# Reading an interface: a minibinder for a nucleotidyltransferase domain protein

The target is a polymerase beta nucleotidyltransferase domain-containing protein from Chloroflexota, possibly just one domain of it.

Target sequence: MPTIAPEALAHYRATARRHAKEREQALVAYRERAWAVAKAATTLLKATYGVERVVLFGSLARNESCFPHSDVDLVAWGLPEHLHYRVVAQLLDLDTSIAIDLLRGEELSERLQRRIAAEGVEL

Starting 76-residue minibinder: SVQMENTNLAKEFIVQVKNLIAAYRAAPTRDARIRLQNFAKLLRAQLGKVKDEEVRKQGYDAIAEAERVLREIPAQ

The two are predicted to dock like this:
Amino acid sequence: MPTIAPEALAHYRATARRHAKEREQALVAYRERAWAVAKAATTLLKATYGVERVVLFGSLARNESCFPHSDVDLVAWGLPEHLHYRVVAQLLDLDTSIAIDLLRGEELSERLQRRIAAEGVEL
Amino acid sequence: SVQMENTNLAKEFIVQVKNLIAAYRAAPTRDARIRLQNFAKLLRAQLGKVKDEEVRKQGYDAIAEAERVLREIPAQ
Repeated sequence: MPTIAPEALAHYRATARRHAKEREQALVAYRERAWAVAKAATTLLKATYGVERVVLFGSLARNESCFPHSDVDLVAWGLPEHLHYRVVAQLLDLDTSIAIDLLRGEELSERLQRRIAAEGVEL
Repeated sequence: SVQMENTNLAKEFIVQVKNLIAAYRAAPTRDARIRLQNFAKLLRAQLGKVKDEEVRKQGYDAIAEAERVLREIPAQ
């Protein structure tokens, strides 16, 4: 039966540790960029479009979830319906690698209202 | 008018989706893929507000092309 040489095993473990560290660093970096995008979007919504309230929800708001490339899920109150998708286009330009899902609070289903009340973070 | 604004915005999004298809074909990065997917989704949502049949057809054609390209060309 072949035996793995001690040097080869040590090399595999060092490589595995390096890759795990790289994945962790990438997740932290993504979350930092995603939070920055959420805050920039809120500033733009409030300052430029007169939005009254913005809440972050979804995986970024939940402490237990860590998803690289997860959407930034926002809900805004006070955004006129006819401007909705023009604003989304502008928000997508804040970081081209980050997906943004923007809902208008005035159009939330009851299910989403409860979800946002349970996990939302005011911005 | 609101209907004219909806139609004009859809036209803008059609142009943007076509540009993003070309960009993804030229450099099929993960970031370019995400941007194309996001704008195709946005265009589909905006077409729900559009009554002009020619613009709706052009929009759905652009979305179909985006979907084909995303299926045929994986991200690098």

The site centres on a target helix offering nonpolar surface at Y85, V88, A89 and L92, bordered by the charges of E81, R86 and D93. A loop carrying T96, S97 and A99 follows. The binder meets this site with its first and second helices.

However plausible, all structures and binding effects here are computed, not measured. Each candidate modifies the current lead, the best design so far.

## 1. R35->L

In the binder's second helix, R35 forms a salt bridge with target D93 and rests against T96. Should we expect R35->L to boost binding?

Prediction: No, expect a steep decline. The candidate has no reliable placement on the target, perhaps because neutral leucine cannot pair with the aspartate.

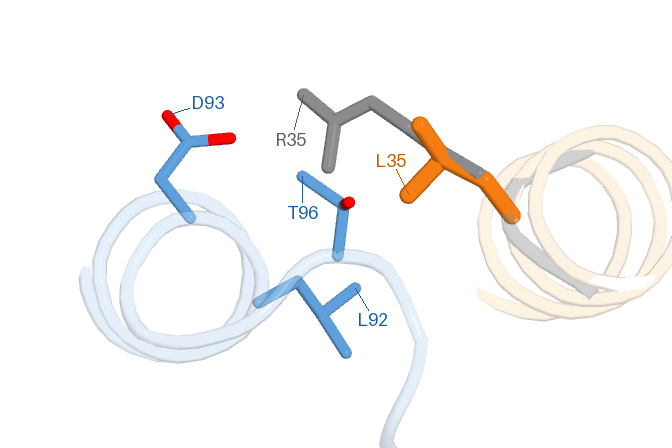
R35->L overlaid on the earlier pose near target L92, D93 and T96, with the old side chain gray, the new one orange and target residues blue. These views use one predicted model apiece and draw its polar contacts as dashes; a bond that most other predictions lack is treated as absent in the text.

## 2. R35->F

Phenylalanine puts a ring in place of that same arginine beside target D93 and T96. Is R35->F expected to retain less affinity than the current lead?

Prediction: Yes, far less. Its placement is also uncertain, suggesting that nonpolar bulk cannot replace the charge.

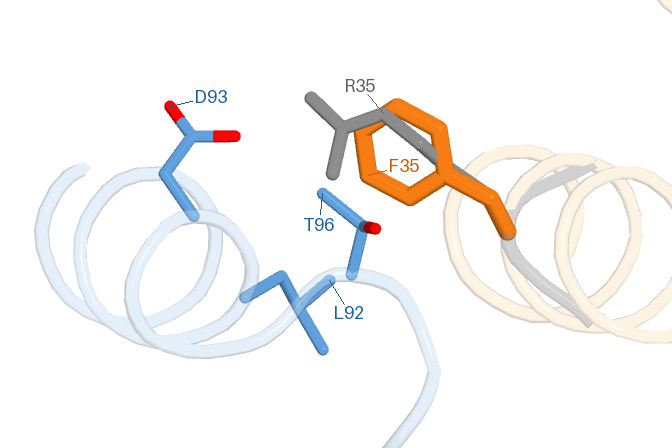
R35->F overlaid on the earlier pose near target L92, D93 and T96.

## 3. L9->Y and F13->Y

In the binder's first helix, L9 lies against target R86, and F13 against Y85 and A89. Is making both tyrosine a gain or a loss?

Prediction: Seemingly a large loss. No dependable bound arrangement emerges. The hydroxyls may be awkward to bury, but this candidate cannot separate the substitutions.

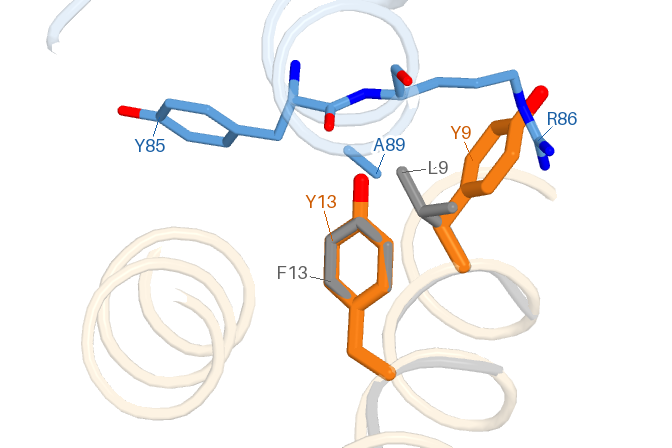
L9->Y and F13->Y overlaid on the earlier pose near target Y85, R86 and A89.

## 4. F39->Y

Binder F39, in the second helix, sits against target A89 and L92. Does F39->Y cost any predicted binding?

Prediction: No, it gains binding and becomes the current lead. Tyrosine keeps the ring and adds a hydroxyl, yet only grazes A89, so the contacts do not explain the gain.

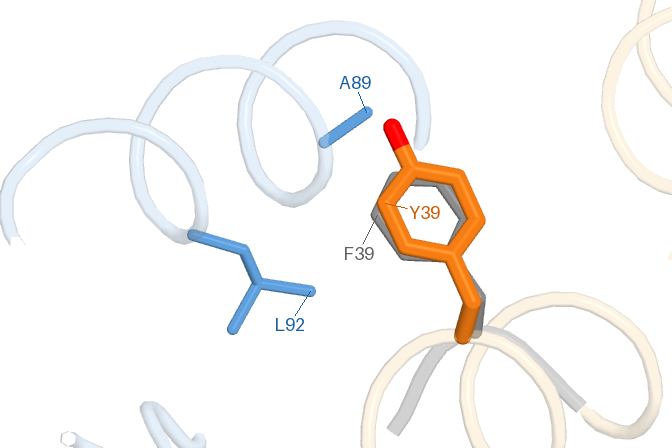
F39->Y beside target A89 and L92.

## 5. K49->I

Further along the second helix, binder K49 pairs with target E81, hydrogen-bonds to its backbone and leans on Y85. Should K49->I bind tighter, looser or the same?

Prediction: Looser. Isoleucine merely brushes E81 and Y85, probably because it lacks lysine's reach and charged tip.

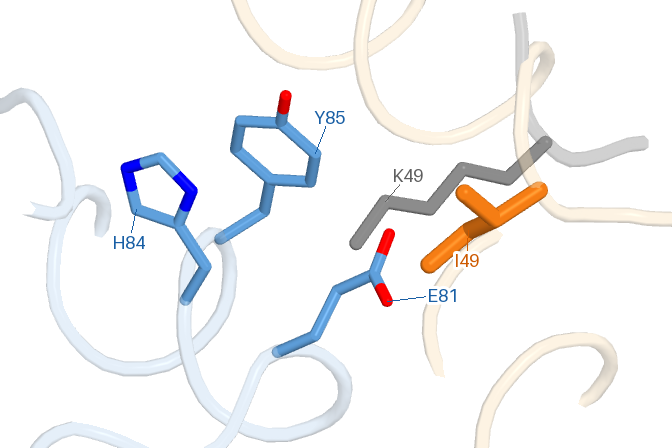
K49->I beside target E81, H84 and Y85.

## 6. E12->D and Y39->I

Binder E12, in the first helix, forms a salt bridge with target R86, while binder Y39 skims A89. Are E12->D and Y39->I favourable together?

Prediction: No, strongly unfavourable, with no trustworthy placement. The shorter acid may reach R86 poorly, or the lost ring may matter, or both.

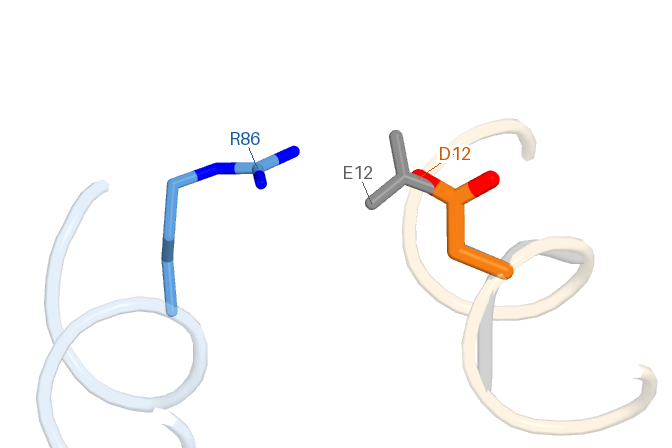
E12->D overlaid on the earlier pose near target R86.

## 7. L9->Y and R35->S

Binder L9 touches target R86, and binder R35 engages D93 and T96. Should we expect a boost from L9->Y with R35->S?

Prediction: No, expect a sharp decline. As with the other replacements of R35, the complex is uncertain. Losing the salt bridge is a plausible cause, though the tyrosine may contribute.

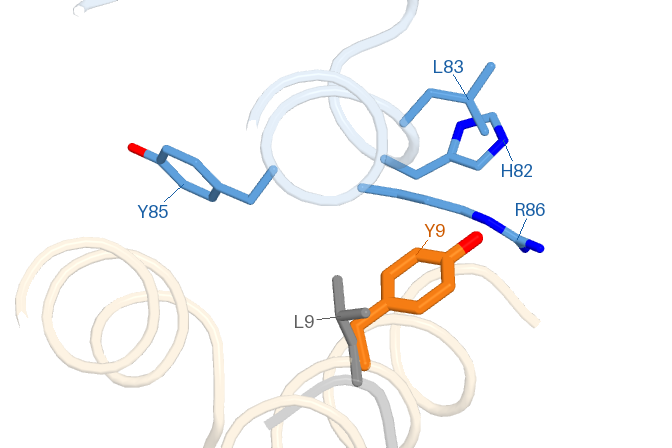
L9->Y beside target H82, L83, Y85 and R86.

## 8. D31->A and N38->R

In the second helix, binder D31 grazes target T96 and S97, while binder N38 rests on L92 and A99. Does D31->A with N38->R retain less predicted affinity?

Prediction: No, about the same, so the current lead stays. Binder R38 keeps those contacts, adds target I98 and hydrogen-bonds to the T96 and I98 backbones, while A31 skims T96. Binder Y39 settles against A89, but R30 loses target H69 and I34 loses S97, so gains and losses may cancel.

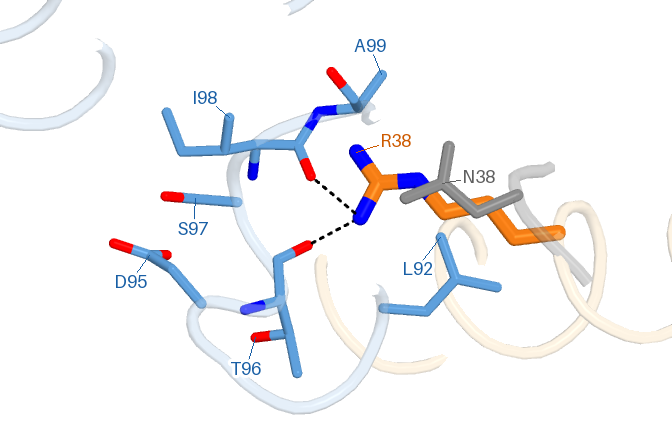
N38->R beside target L92 and D95 through A99.

## 9. I34->S

Binder I34, in the second helix, contacts target loop residues H69 and S97. Is I34->S a gain or a loss?

Prediction: Seemingly a wash, and it is not kept. The small serine makes no lasting contact and binder R30 leaves H69, while Y39 closes on target A89. These loop contacts may contribute little.

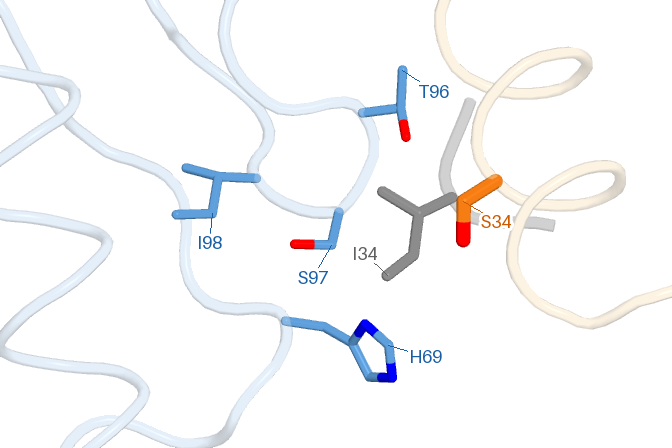
I34->S beside target H69, T96, S97 and I98.

## 10. L9->Y

Binder L9, which lies against target R86, now changes alone. Does L9->Y cost any predicted binding?

Prediction: Yes, binding weakens. Tyrosine still meets R86, binder E5 gains a hydrogen bond to target H82, and Y39 rests on A89. However, binder R30 and K49 lose hydrogen bonds to H69 and the E81 backbone, respectively. The larger ring may shift how the binder sits.

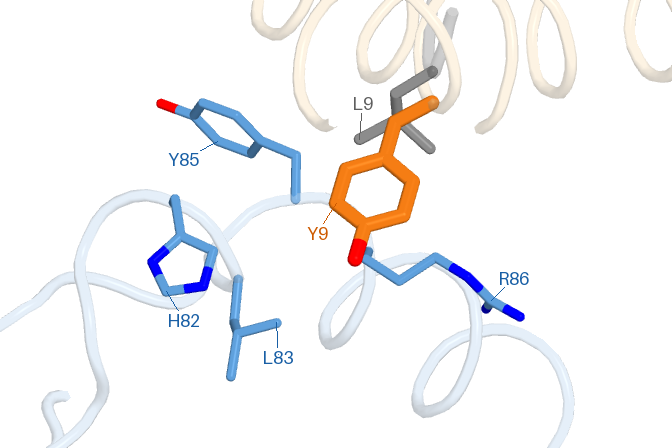
L9->Y beside target H82, L83, Y85 and R86.

## 11. E12->Y

Binder E12 pairs its negative charge with target R86. What is the verdict on E12->Y: tighter, looser or the same?

Prediction: Looser. Tyrosine finds no stable partner, binder R30 loses its hydrogen bond to target H69, and binder Q46 leaves Y85. The missing salt bridge is the likely reason.

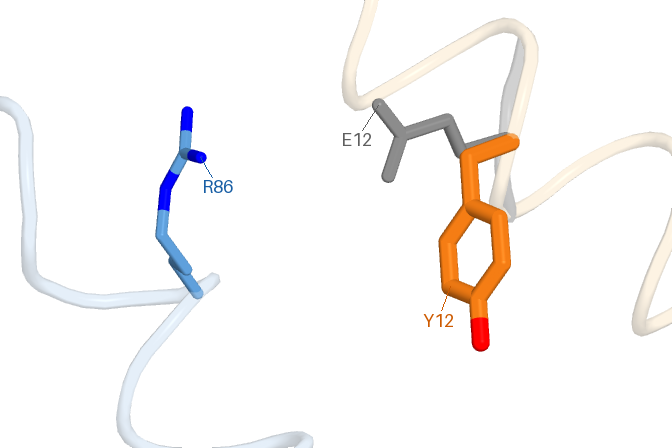
E12->Y beside target R86.

## 12. N6->Y and A45->Q

Binder N6, in the first helix, has no consistent target contact, while A45, in the second, touches target Y85. Is N6->Y with A45->Q favourable?

Prediction: Yes, favourable, and both join the current lead. Y6 reaches target H82 and Q45 stays against Y85, although binder K49 loses its backbone hydrogen bond to E81. The larger side chains may extend the interface, but neither can be credited alone.

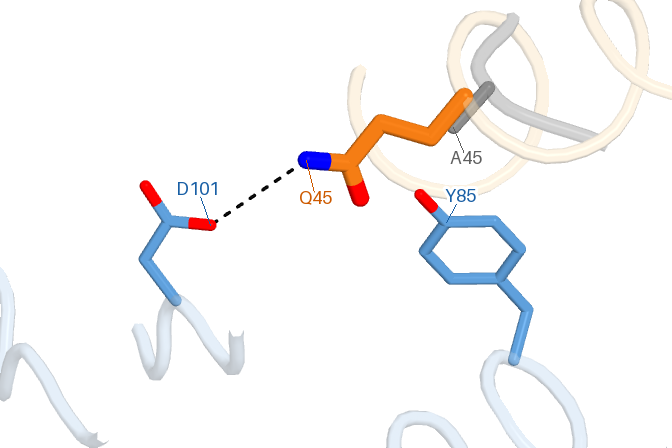
A45->Q beside target Y85 and D101.

## 13. Y39->M

Binder Y39 now makes only glancing contact with target A89 and D93. Should we expect Y39->M to boost binding?

Prediction: No, expect a large decline. Methionine holds no contact, and binder R35 loses its salt bridge to D93. A rigid ring may support that neighbouring pair in a way a flexible chain cannot.

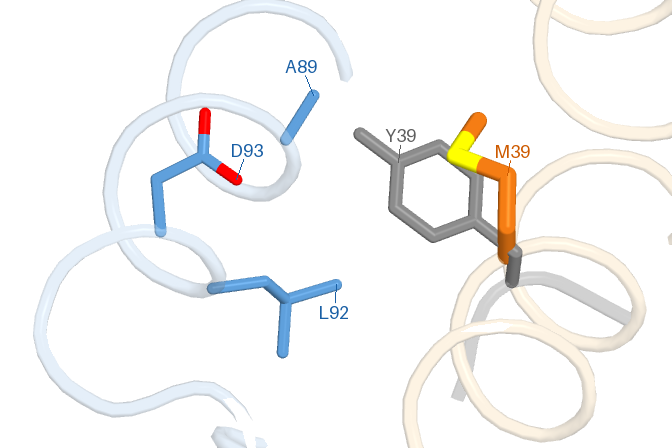
Y39->M beside target A89, L92 and D93.

## 14. L9->M

In the current lead, L9 nestles against target Y85 and R86. Is L9->M expected to retain less affinity?

Prediction: Yes, much less. Methionine keeps only R86. Since tyrosine also fares poorly, leucine's compact, branched shape may fit best, though the contacts hardly explain so large a drop.

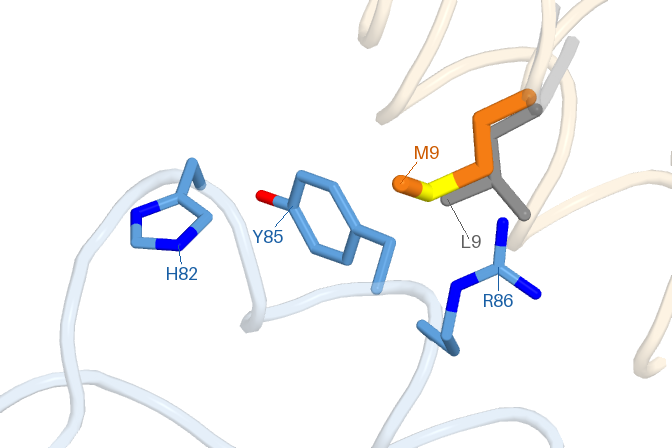
L9->M beside target H82, Y85 and R86.

## 15. N38->M

Binder N38 still lies against target L92 and A99. Is N38->M a gain or a loss?

Prediction: Seemingly a gain, making this the current lead. Methionine keeps both partners and probably suits their nonpolar surfaces better than an amide does. Binder I34 moves from target S97 to A99, while R35 and K49 gain hydrogen bonds to the L92 and E81 backbones, respectively.

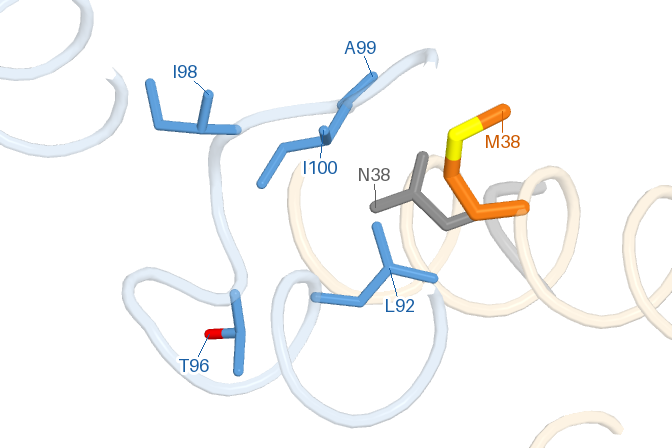
N38->M beside target L92, T96, I98, A99 and I100.

## 16. R30->N

Binder R30, in the second helix, lightly brushes target P68, H69 and S97. Does R30->N cost any predicted binding?

Prediction: No, binding roughly holds, and the current lead stays. Asparagine has no regular partner, and binder K49 loses its backbone hydrogen bond to target E81. Position 30 appears peripheral.

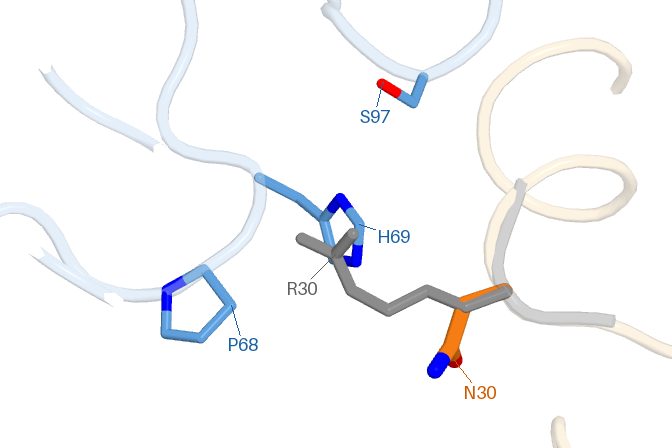
R30->N beside target P68, H69 and S97.

## 17. D31->E

Binder D31 now rests against target S97. Should D31->E bind tighter, looser or the same?

Prediction: About the same, so it is not adopted. The longer acid touches and hydrogen-bonds to target T96, while binder Y39 loses contact with L92, possibly an even trade.

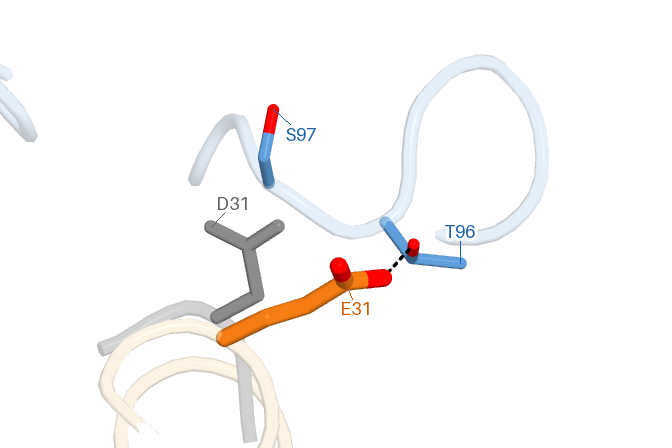
D31->E beside target T96 and S97.

## What this target wants

The best design is candidate 15, carrying N6->Y, N38->M, F39->Y and A45->Q. It is predicted to bind far better than the start, with a confidently modelled interface.

Final sequence: SVQMEYTNLAKEFIVQVKNLIAAYRAAPTRDARIRLQMYAKLLRQQLGKVKDEEVRKQGYDAIAEAERVLREIPAQ

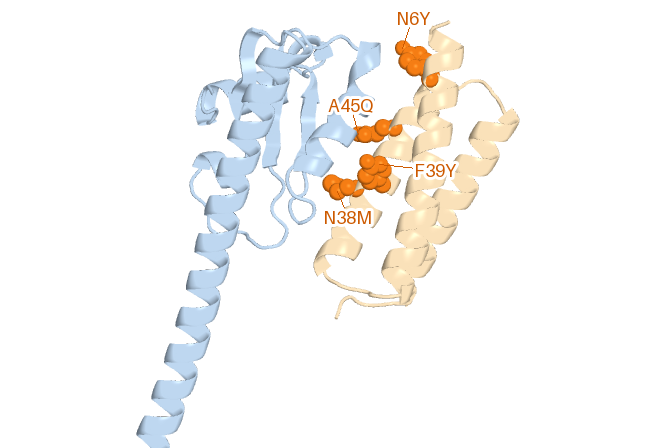
The final complex, with the target pale blue, the binder pale orange and side chains that differ from the start as orange spheres.

The predictions favour a nonpolar centre, with binder F13 and L42 covering the target helix around Y85 and A89, and methionine at 38 against L92 and A99. They prefer leucine at 9 and an aromatic ring at 39, tyrosine above phenylalanine. Binder Y6 and Q45, tested only together, are favoured beside target H82 and Y85.

Around that centre, they favour complementary charges: binder R35 with target D93, E12 with R86, and K49 with E81. Binder K41 also pairs with target D101, though no candidate tests it. Binder positions 30, 31 and 34, facing the loops, appear tolerant. The predictions argue against removing the tested salt bridges, replacing the ring at 39 with an aliphatic chain, or putting tyrosine or methionine at 9.